# An antibody Fv against a YcgL domain protein, one mutant at a time

The starting design is an antibody Fv that sits across the strands and neighbouring loops of its target, the YcgL domain-containing protein I596_163 from Xanthomonadales. All structures and effects on binding described here are computed, not observed in experiments.

Target: MDCFVYKSVRKNDTYIFLRDEEGFDVLPAPLAEQLGELAFVIALQLSPERKLAREDVNVVMRNLHEQGFHLQLPLPDDSFMMGPS

Starting design: VH: EVQLVESGGGLIQPGGSLRLSCVVSGFPINKKSVSWIRQAPGKGLEWVSVITTMGHKLYADSVKGRFTISRDSSQNTLYLQMNSLRAEDTAVYYCARFIRGFDAWGQGTLVTVSS VL: DIQMTQSPSPLSASVGDRVTITCQASQDISKFLNWYQQKPGKAPKLLIHDATTLQAGVPSRFSGSGSGTDFTFTISSLQPEDIATYYCQQRQMYPYTFGGGTKVEIK

This is the structural model for those sequences.
């Protein structure tokens, strides 16, 4: 499964994976407005065996299949929830 | 029918400026990525610059800061403004549409930078 | 930047010969490699995209294979009209880069 990774110019560390190259029309209008300009990063070939740096490849492939895109947000900093349990 | 036609090439002295045009028909210029690709005489192909569908502009390091890509959707035309030209910029300049590859090319326009 | 290395260059062969051109990328580009044909005085023509997929109207004697770093372009039976220079090009990321080209000539 092919995917095309774009980075938001406006939002730090925010990426969109698209099933179709420059197929931005699949993005909901509110999301597209928040992301602003998107800059192409890399073309990837995904398979269940492929390891991604931050994402579970199976979740990415499912989202690309079902909706045509996958949003990767910056990691949350919620360290107070990681305190003593 | 898809067609791309470059113009504006010619002989220029080093340090000079030149503006290339690429008139496009068969698709809206803002709906596909379109690049400038050059070929020095007797040499291979070199990607120079792109403007993406969202208007993002990228340049090869060899031309960054000297060349500016732009487009005019109302005239369906791509431009390359070339400043501070050098002898190594001598080449045939092609415009080309990108759909999984450069699937449609113009005929090229020759730019010669010589004293 | 991803460097693309083609071999052989040049290449001489007879009509009817099987012609093989190789292209090596300096890093893994998956399948994201294209092949172009350029005849003298003409613009390049895209023959194959994404390593193996023929463009519409391209004769079946042309084929491509490979993935990762090593790619092969094959003409199964060389015809006189196949005299040209052939270029590979990676399309995984900008800047897009081309191989140095392989000029195919008839012996």
């Amino acid at each position: 499964m092919d995917c095309f990774v774009y980075k938001s110019v406006r939002k730090n560390d925010t990426y969109i994976f698209l099933r179709d190259e420059e197929g931005f029309d699949v993005l909901p209008a509110p999301l597209a407005e928040q992301l602003g300009e998107l800059a192409f990063v890399i073309a990837l070939q995904l398979s269940p065996e492929r390891k991604l740096a931050r994402e579970d490849v199976n979740v990415v492939m499912r989202n690309l299949h079902e909706q045509g895109f996958h949003l990767q947000l910056p990691l949350p900093d919620d360290s107070f929830m990681m305190g003593p349990s | 029918e898809v067609q791309l036609v470059e113009s504006g090439g010619g002989l220029i002295q080093p340090g000079g400026s030149l503006r290339l045009s690429c008139v496009v028909s068969g698709f809206p210029i803002n709906k596909k990525s379109v690049s400038w690709i050059r070929q020095a005489p007797g040499k291979g192909l070199e990607w120079v610059s792109v403007i993406t569908t969202m208007g993002h502009k990228l340049y090869a390091d060899s031309v960054k800061g000297r060349f500016t890509i732009s487009r005019d959707s109302s005239q369906n035309t791509l431009y390359l403004q070339m400043n501070s030209l050098r002898a190594e910029d001598t080449a045939v300049y092609y415009c080309a549409r990108f759909i999984r590859g450069f699937d449609a090319w113009g005929q090229g326009t020759l730019v010669t930078v010589s004293s | 930047d991803i460097q693309m290395t083609q071999s052989p260059s040049p290449l001489s062969a007879s009509v009817g010969d099987r012609v093989t051109i190789t292209c090596q990328a300096s890093q893994d580009i998956s399948k994201f490699l294209n092949w172009y044909q350029q005849k003298p005085g003409k613009a390049p023509k895209l023959l194959i995209h994404d390593a193996t997929t023929l463009q519409a109207g391209v004769p079946s004697r042309f084929s491509g294979s490979g993935s990762g770093t090593d790619f092969t372009f094959t003409i199964s039976s060389l015809q006189p009209e196949d005299i040209a220079t052939y270029y590979c090009q990676q399309r995984q990321m900008y800047p897009y880069t081309f191989g140095g080209g392989t000029k195919v000539e008839i012996k």

Numbering runs sequentially along each chain, not by an antibody scheme. Antibody residues are marked heavy or light.

The light chain covers the strands. Light Phe32 lies against target Asp2, Phe4 and Ala43 to Gln45, while light Gln92, Met93 and Tyr94 in CDR-L3 meet target Phe40, Ile42 and Ala43. Salt bridges join light Lys31 to target Asp2 and light Arg91 to target Glu21. Heavy Ser33 and Thr53 touch target Glu22, and heavy Met54 and His56 in CDR-H2 cover target Phe24 and Glu37 to Ala39.

## Heavy T53V and light F32W

Heavy Thr53 rests against target Glu22, and light Phe32 spans target Asp2, Phe4, Ala43, Leu44 and Gln45. With both substitutions, computed binding goes up, and this mutant becomes the running best.

Both new residues keep the old contacts. Tryptophan, whose ring has an NH that phenylalanine lacks, adds a hydrogen bond to the backbone of target Ala43, and heavy Met54 now reaches target Glu37. The added bond is a plausible cause, but valine may contribute too.

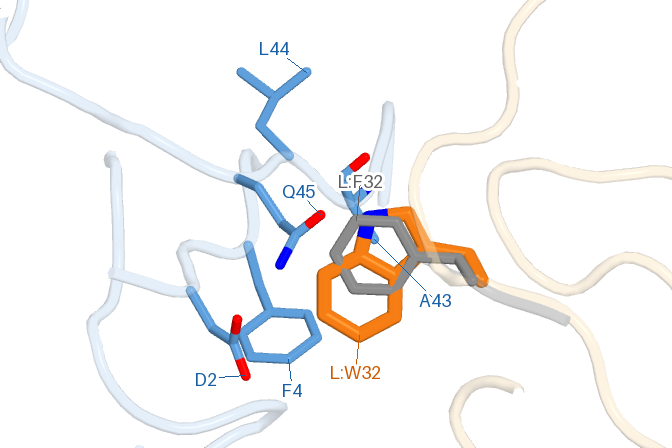
Light F32W beside target Asp2, Phe4 and Ala43 to Gln45, with the old side chain gray, the new one orange and target residues blue. Throughout, dashed lines are the polar contacts of just the one model drawn; the discussion ignores those that don't recur across predictions.

## Light W32F and light Y96Q

Light Trp32 bonds to the backbone of target Ala43, while light Tyr96 only grazes target Glu21 and Phe40. The mutant is a poorer predicted binder and is dropped.

Phenylalanine loses the hydrogen bond and the contact with target Gln45, and glutamine finds no lasting partner. Losing tryptophan seems the likelier cause, although this pair cannot separate the effects.

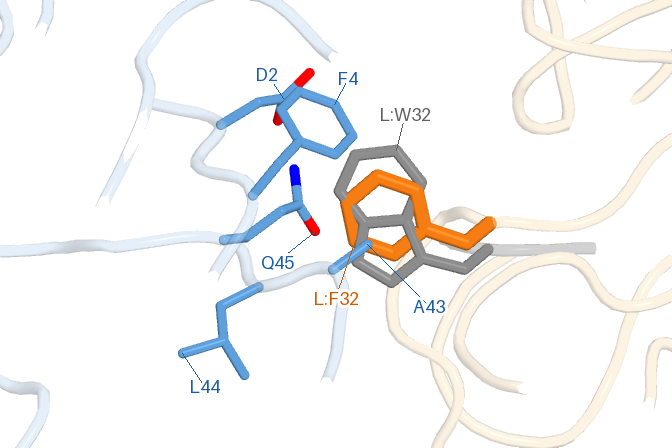
Light W32F with target Asp2, Phe4 and Ala43 to Gln45.

## Heavy V53H and light W32L

Heavy Val53 touches target Glu22, and light Trp32 covers the patch around target Phe4 and Ala43. This mutant comes out far behind the running best in the prediction.

No reliable bound arrangement emerges, so there are no new contacts to interpret. Leucine may cover too little surface, or histidine may fit poorly where valine sits.

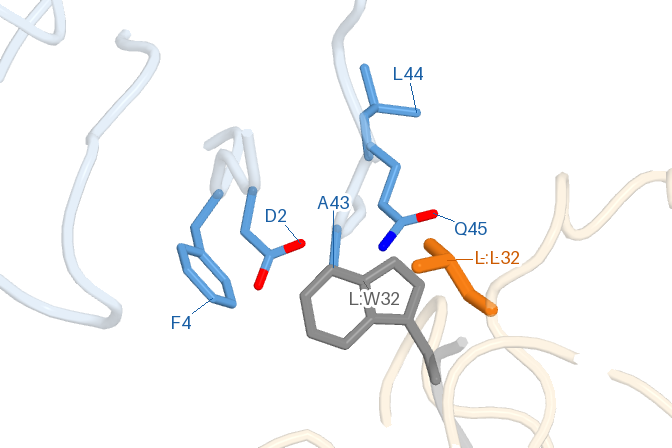
Light W32L, shown with target Asp2, Phe4 and Ala43 to Gln45.

## Heavy T52G

Heavy Thr52, in CDR-H2, makes only marginal contact with target Glu22. Removing its side chain is predicted to strengthen binding, and glycine is carried forward.

Glycine has no steady contact of its own, but heavy His56 gains a backbone hydrogen bond to target Glu37 as heavy Met54 leaves that residue. The effect appears indirect: threonine branches close to the backbone and may restrict how the loop settles.

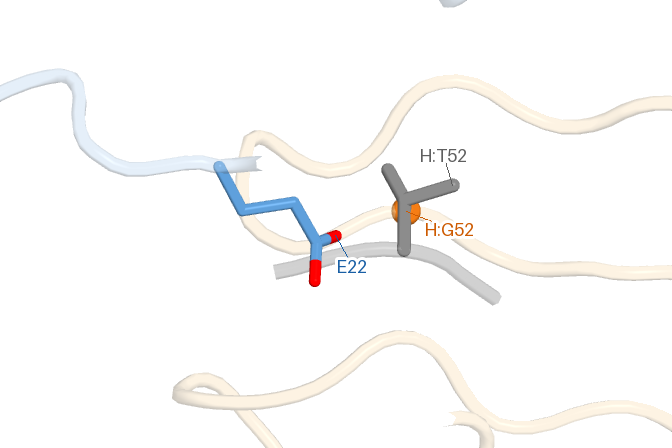
Heavy T52G near target Glu22.

## Heavy G52Q and heavy G55P

Heavy Gly52 has no regular partner, and heavy Gly55 just brushes target Glu37. The double mutant is a better predicted binder and takes over as the running best.

Glutamine hydrogen-bonds to the backbone of target Phe40, while proline stays peripheral. Heavy Met54 pairs its backbone with that of target Leu38, heavy His56 loses its backbone bond to target Glu37, and light Ser30 trades packing for a hydrogen bond with target Gln45. Glutamine's reach, proline's stiffness or both could be responsible.

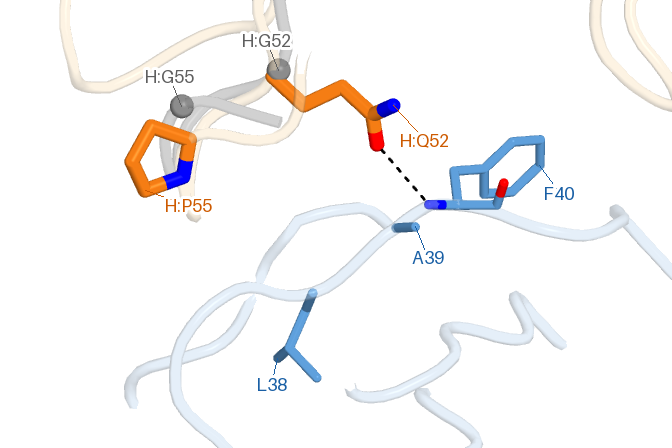
Heavy G52Q and G55P alongside target Leu38, Ala39 and Phe40.

## Light K31R and light W32L

Light Lys31 forms a salt bridge with target Asp2 and touches Gln45, beside the patch under light Trp32. Computed binding goes down sharply, so neither substitution is kept.

Arginine hydrogen-bonds to target Gln45 but makes no salt bridge. Leucine loses target Asp2, Phe4 and the bond to Ala43. New contacts elsewhere with target Glu21 and Phe40 apparently cannot make up for what CDR-L1 gives up.

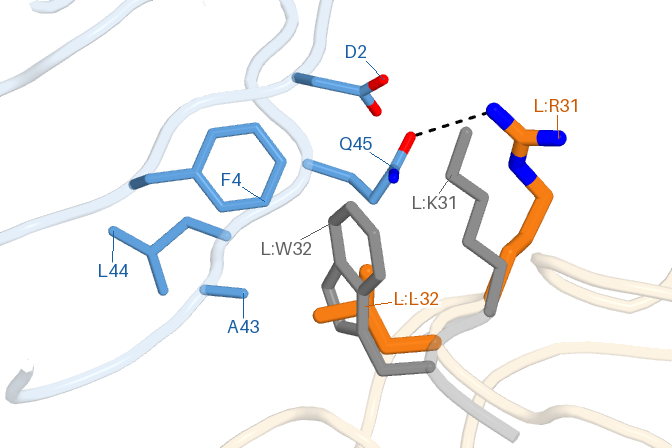
Light K31R and W32L with target Asp2, Phe4 and Ala43 to Gln45.

## Heavy M54R and heavy H56N

Heavy Met54 lies against target Phe24 and Leu38. Heavy His56 hydrogen-bonds to target Glu37 and contacts Ala39. Predicted binding is about the same, and the running best stands.

Arginine preserves methionine's contacts, touches target Glu37 and bonds to the backbones of target Ala32 and Gly36. Asparagine retains only target Ala39. Gains at one position may offset losses at the other.

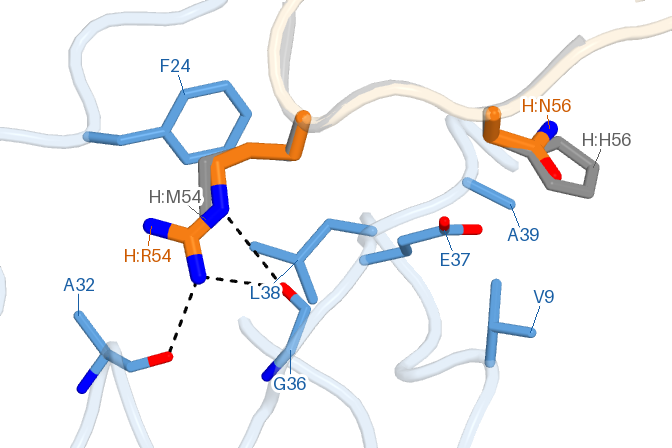
Heavy M54R and H56N among target Phe24, Ala32 and Gly36 to Ala39.

## Heavy P55L and light Q92R

Heavy Pro55 skims target Glu37, while light Gln92 rests on target Ile42 and pairs backbones with Ala43. Together the substitutions are predicted to weaken binding, and they are set aside.

Those contacts persist, but the new arginine lies near target Arg50. Repulsion between the positive charges is a reasonable explanation, though an effect of leucine cannot be excluded.

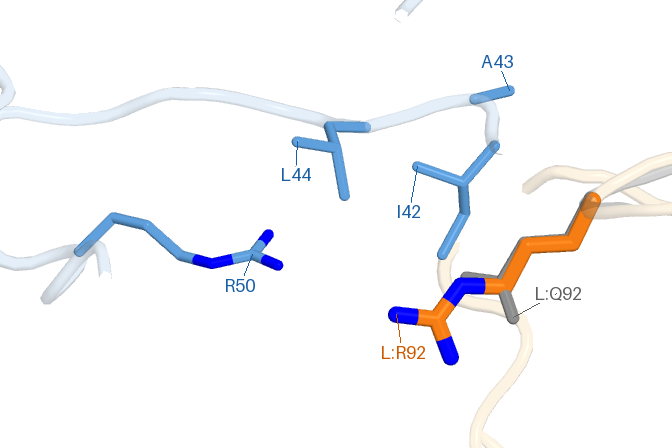
Light Q92R with target Ile42, Ala43, Leu44 and Arg50.

## Heavy K32N and heavy R100S

Heavy Lys32 scarcely meets target Glu22. In the running best, heavy Arg100 of CDR-H3 forms a salt bridge with target Asp2 and leans on Phe4. The mutant comes out level in the prediction and is not adopted.

Asparagine remains peripheral, and serine only grazes target Glu21. Light Ser30 loses its bond to target Gln45, but light Asp50 no longer sits close to target Asp2. Relief of that repulsion might balance the losses.

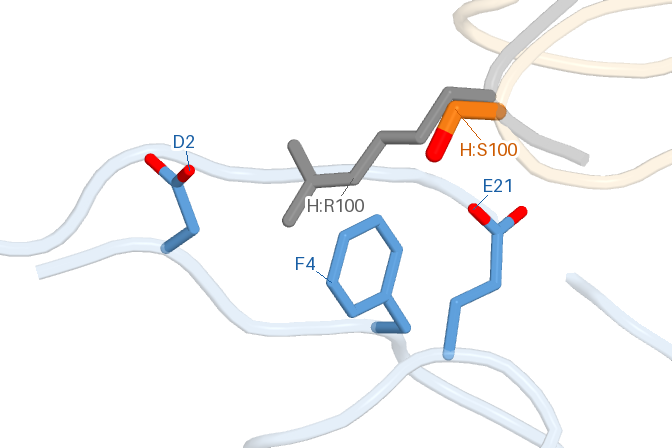
Heavy R100S with target Asp2, Phe4 and Glu21.

## Heavy R100F

Here heavy Arg100, the partner of target Asp2 and Phe4, changes alone. The substitution is predicted to be harmless, with no gain to displace the running best.

Phenylalanine gives up both contacts and hardly reaches target Glu21. This salt bridge therefore seems dispensable, perhaps because light Lys31 already pairs with target Asp2.

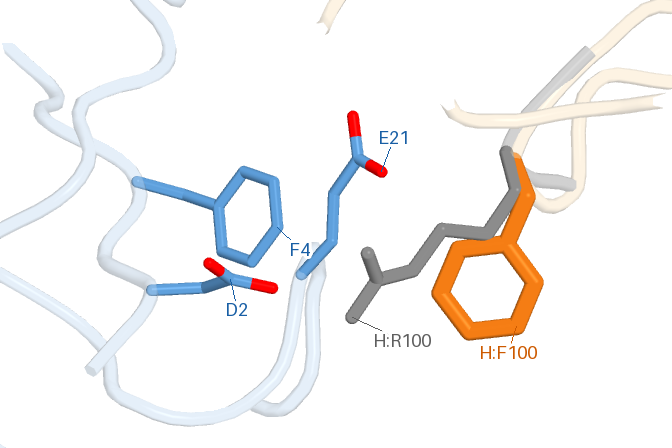
Heavy R100F near target Asp2, Phe4 and Glu21.

## Light Y94R

Light Tyr94 sits against target Phe40. With arginine in its place, the mutant comes out behind in the prediction, so tyrosine stays.

Arginine still touches target Phe40 and adds a salt bridge with Glu21. However, heavy Ser33 loses its hydrogen bonds to target Glu22, and heavy Gln52 moves its bond from the backbone of target Phe40 to that of Leu38. The new charge pair probably fails to repay this rearrangement and the loss of an aromatic ring.

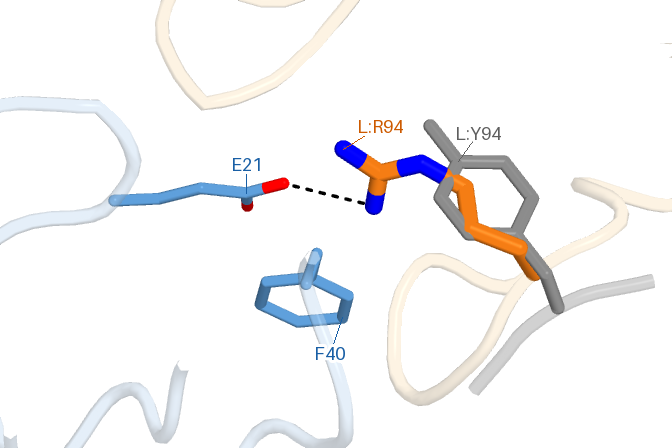
Light Y94R beside target Glu21 and Phe40.

## Light S30T

Light Ser30 hydrogen-bonds to target Gln45. Computed binding hardly moves with threonine, and the running best keeps serine.

Threonine also has a hydroxyl group, yet makes only faint contact with target Gln45. The bond is probably worth little, as is common when water can satisfy both partners.

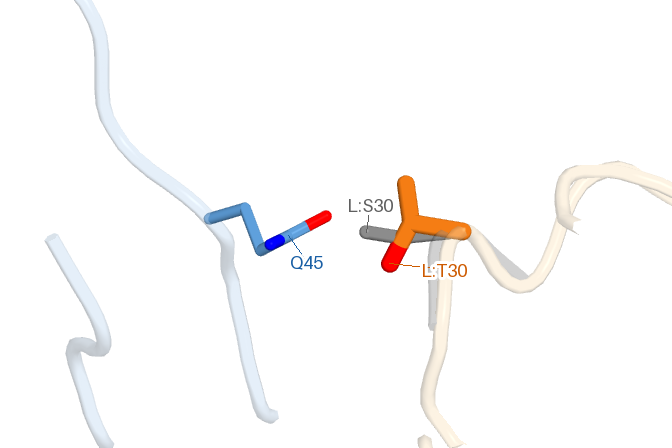
Light S30T next to target Gln45.

## Heavy K32R

Heavy Lys32, in CDR-H1, is at the limit of contact with target Glu22. The mutant is an equally good predicted binder, leaving the running best in place.

Arginine keeps the charge and engages target Glu22 no more than lysine does, which suggests that this side chain contributes little.

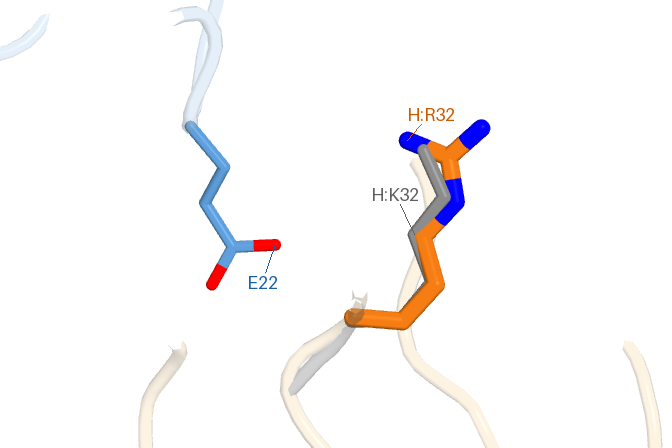
Heavy K32R near target Glu22.

## Heavy P55G and heavy R100K

Heavy Pro55 brushes target Glu37, and heavy Arg100 engages target Asp2 and Phe4. The pair is predicted to be neutral and is not carried forward.

Glycine stays marginal, and lysine merely skims target Glu21. The backbone bonds from heavy Ser33 to target Glu22 and heavy Met54 to target Leu38 disappear, and packing against target Glu37 passes from heavy His56 to Met54. The contacts do not explain why this costs so little, but proline appears not to be essential.

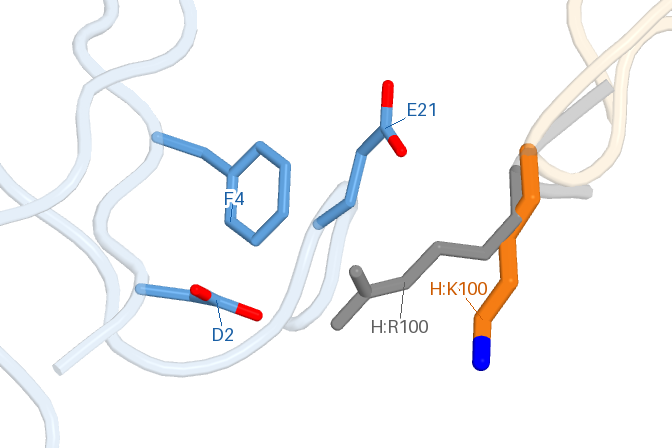
Heavy R100K with target Asp2, Phe4 and Glu21.

## Light Y96T

Light Tyr96, in CDR-L3, has only glancing contact with target Glu21 and Phe40. Predicted binding holds steady with threonine, and the running best is unchanged.

The smaller residue makes no sustained contact, so the ring seems to add little here.

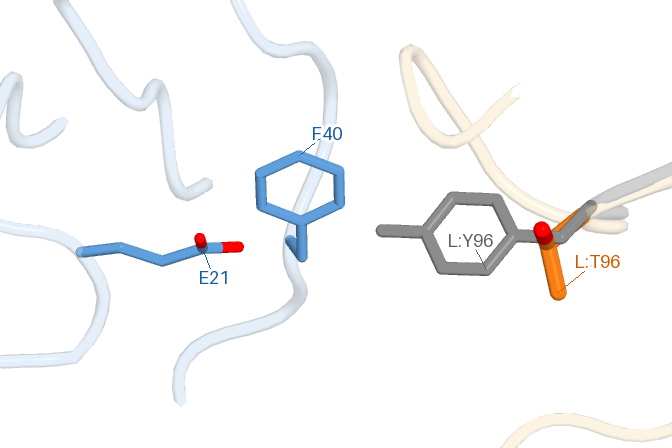
Light Y96T near target Glu21 and Phe40.

## Heavy H56L and light Y94E

Heavy His56 bonds to target Glu37 and touches Ala39, while light Tyr94 meets target Phe40. This mutant is a much poorer predicted binder and is discarded.

Leucine keeps only target Ala39. Glutamate still contacts target Phe40, now joined by light Tyr96. An acid probably suits this aromatic spot near target Glu21 poorly, and the lost bond to target Glu37 may add to the cost.

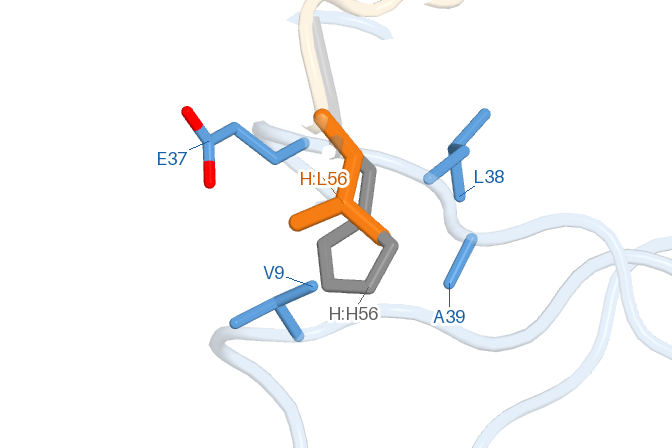
Heavy H56L with target Val9, Glu37, Leu38 and Ala39.

## Heavy V53N and light K31W

In the running best, heavy Val53 nestles against target Glu22 and Phe24, and light Lys31 pairs with target Asp2 and touches Gln45. The substitutions are predicted to be very harmful, and neither is retained.

Asparagine keeps valine's contacts and adds a backbone hydrogen bond to target Glu22. Tryptophan touches only target Gln45. The missing salt bridge is a likely cause, though a polar amide against target Phe24 could also hurt.

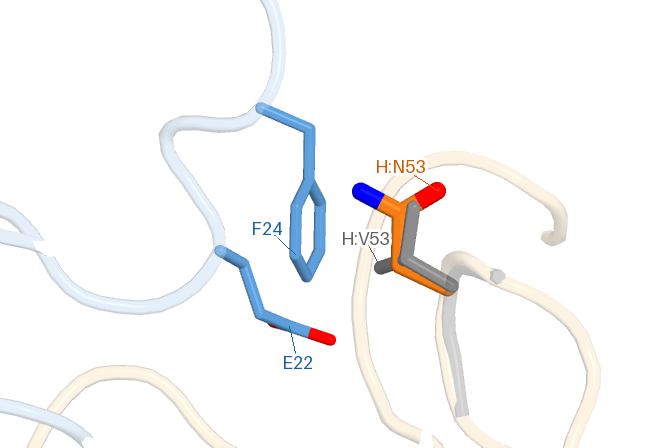
Heavy V53N beside target Glu22 and Phe24.

## Light Y96D

Light Tyr96, on the fringe of target Glu21 and Phe40, now becomes an acid. Computed binding is essentially unchanged, and the running best remains.

Like threonine, aspartate has no stable contact with the target. It may be too short for its charge to matter to target Glu21.

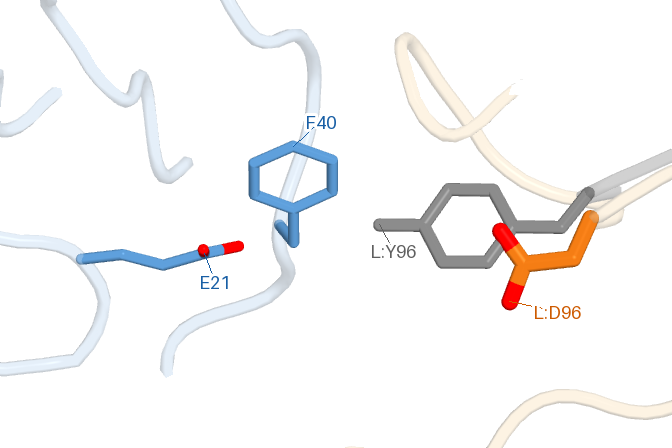
Light Y96D with target Glu21 and Phe40.

## The design with heavy T52Q, T53V, G55P and light F32W

The best design overall carries these four substitutions. It is a far better predicted binder than the start, and its interface is modelled with confidence.

Final design: VH: EVQLVESGGGLIQPGGSLRLSCVVSGFPINKKSVSWIRQAPGKGLEWVSVIQVMPHKLYADSVKGRFTISRDSSQNTLYLQMNSLRAEDTAVYYCARFIRGFDAWGQGTLVTVSS VL: DIQMTQSPSPLSASVGDRVTITCQASQDISKWLNWYQQKPGKAPKLLIHDATTLQAGVPSRFSGSGSGTDFTFTISSLQPEDIATYYCQQRQMYPYTFGGGTKVEIK

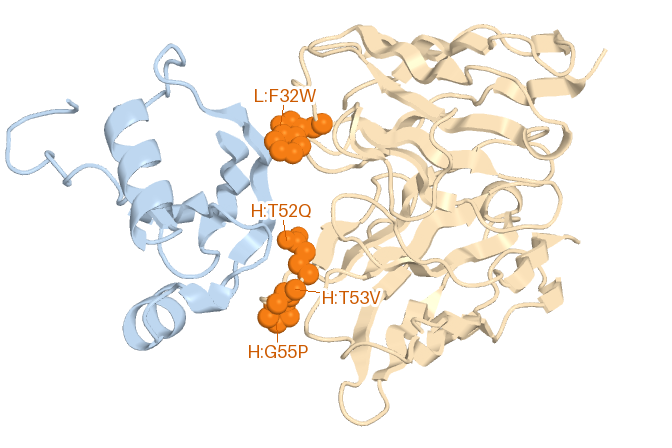
The whole final complex, with the target pale blue, the binder pale orange and side chains that differ from the start as orange spheres.

## What this target wants from a binder

On the light chain, the predictions favor a broad aromatic with a hydrogen-bond donor at position 32, covering target Phe4 and bonding to the backbone of Ala43. They also favor light Lys31 opposite target Asp2. Every mutant that replaces light Trp32 or Lys31 falls behind, although each carries a second substitution. Against target Phe40, light Tyr94 is preferred to a charged residue. Light Arg91 pairs with target Glu21 and light Met93 touches target Ile42, but neither is varied.

On the heavy chain, the favored combination has Gln52 reaching the backbone of target Phe40, nonpolar Val53 and long-chained Met54 against target Phe24, and Ser33 and His56 hydrogen-bonding to target Glu22 and Glu37 respectively. Heavy positions 32 and 100 and light positions 30 and 96 tolerate the single substitutions tried.

The predictions argue against threonine at heavy 52 and arginine at light 94. Paired substitutions also cast doubt on leucine at light 32, an acid at light 94 and a positive charge at light 92, near target Arg50. Although the site is rich in acids, an extra salt bridge does not by itself improve predicted binding.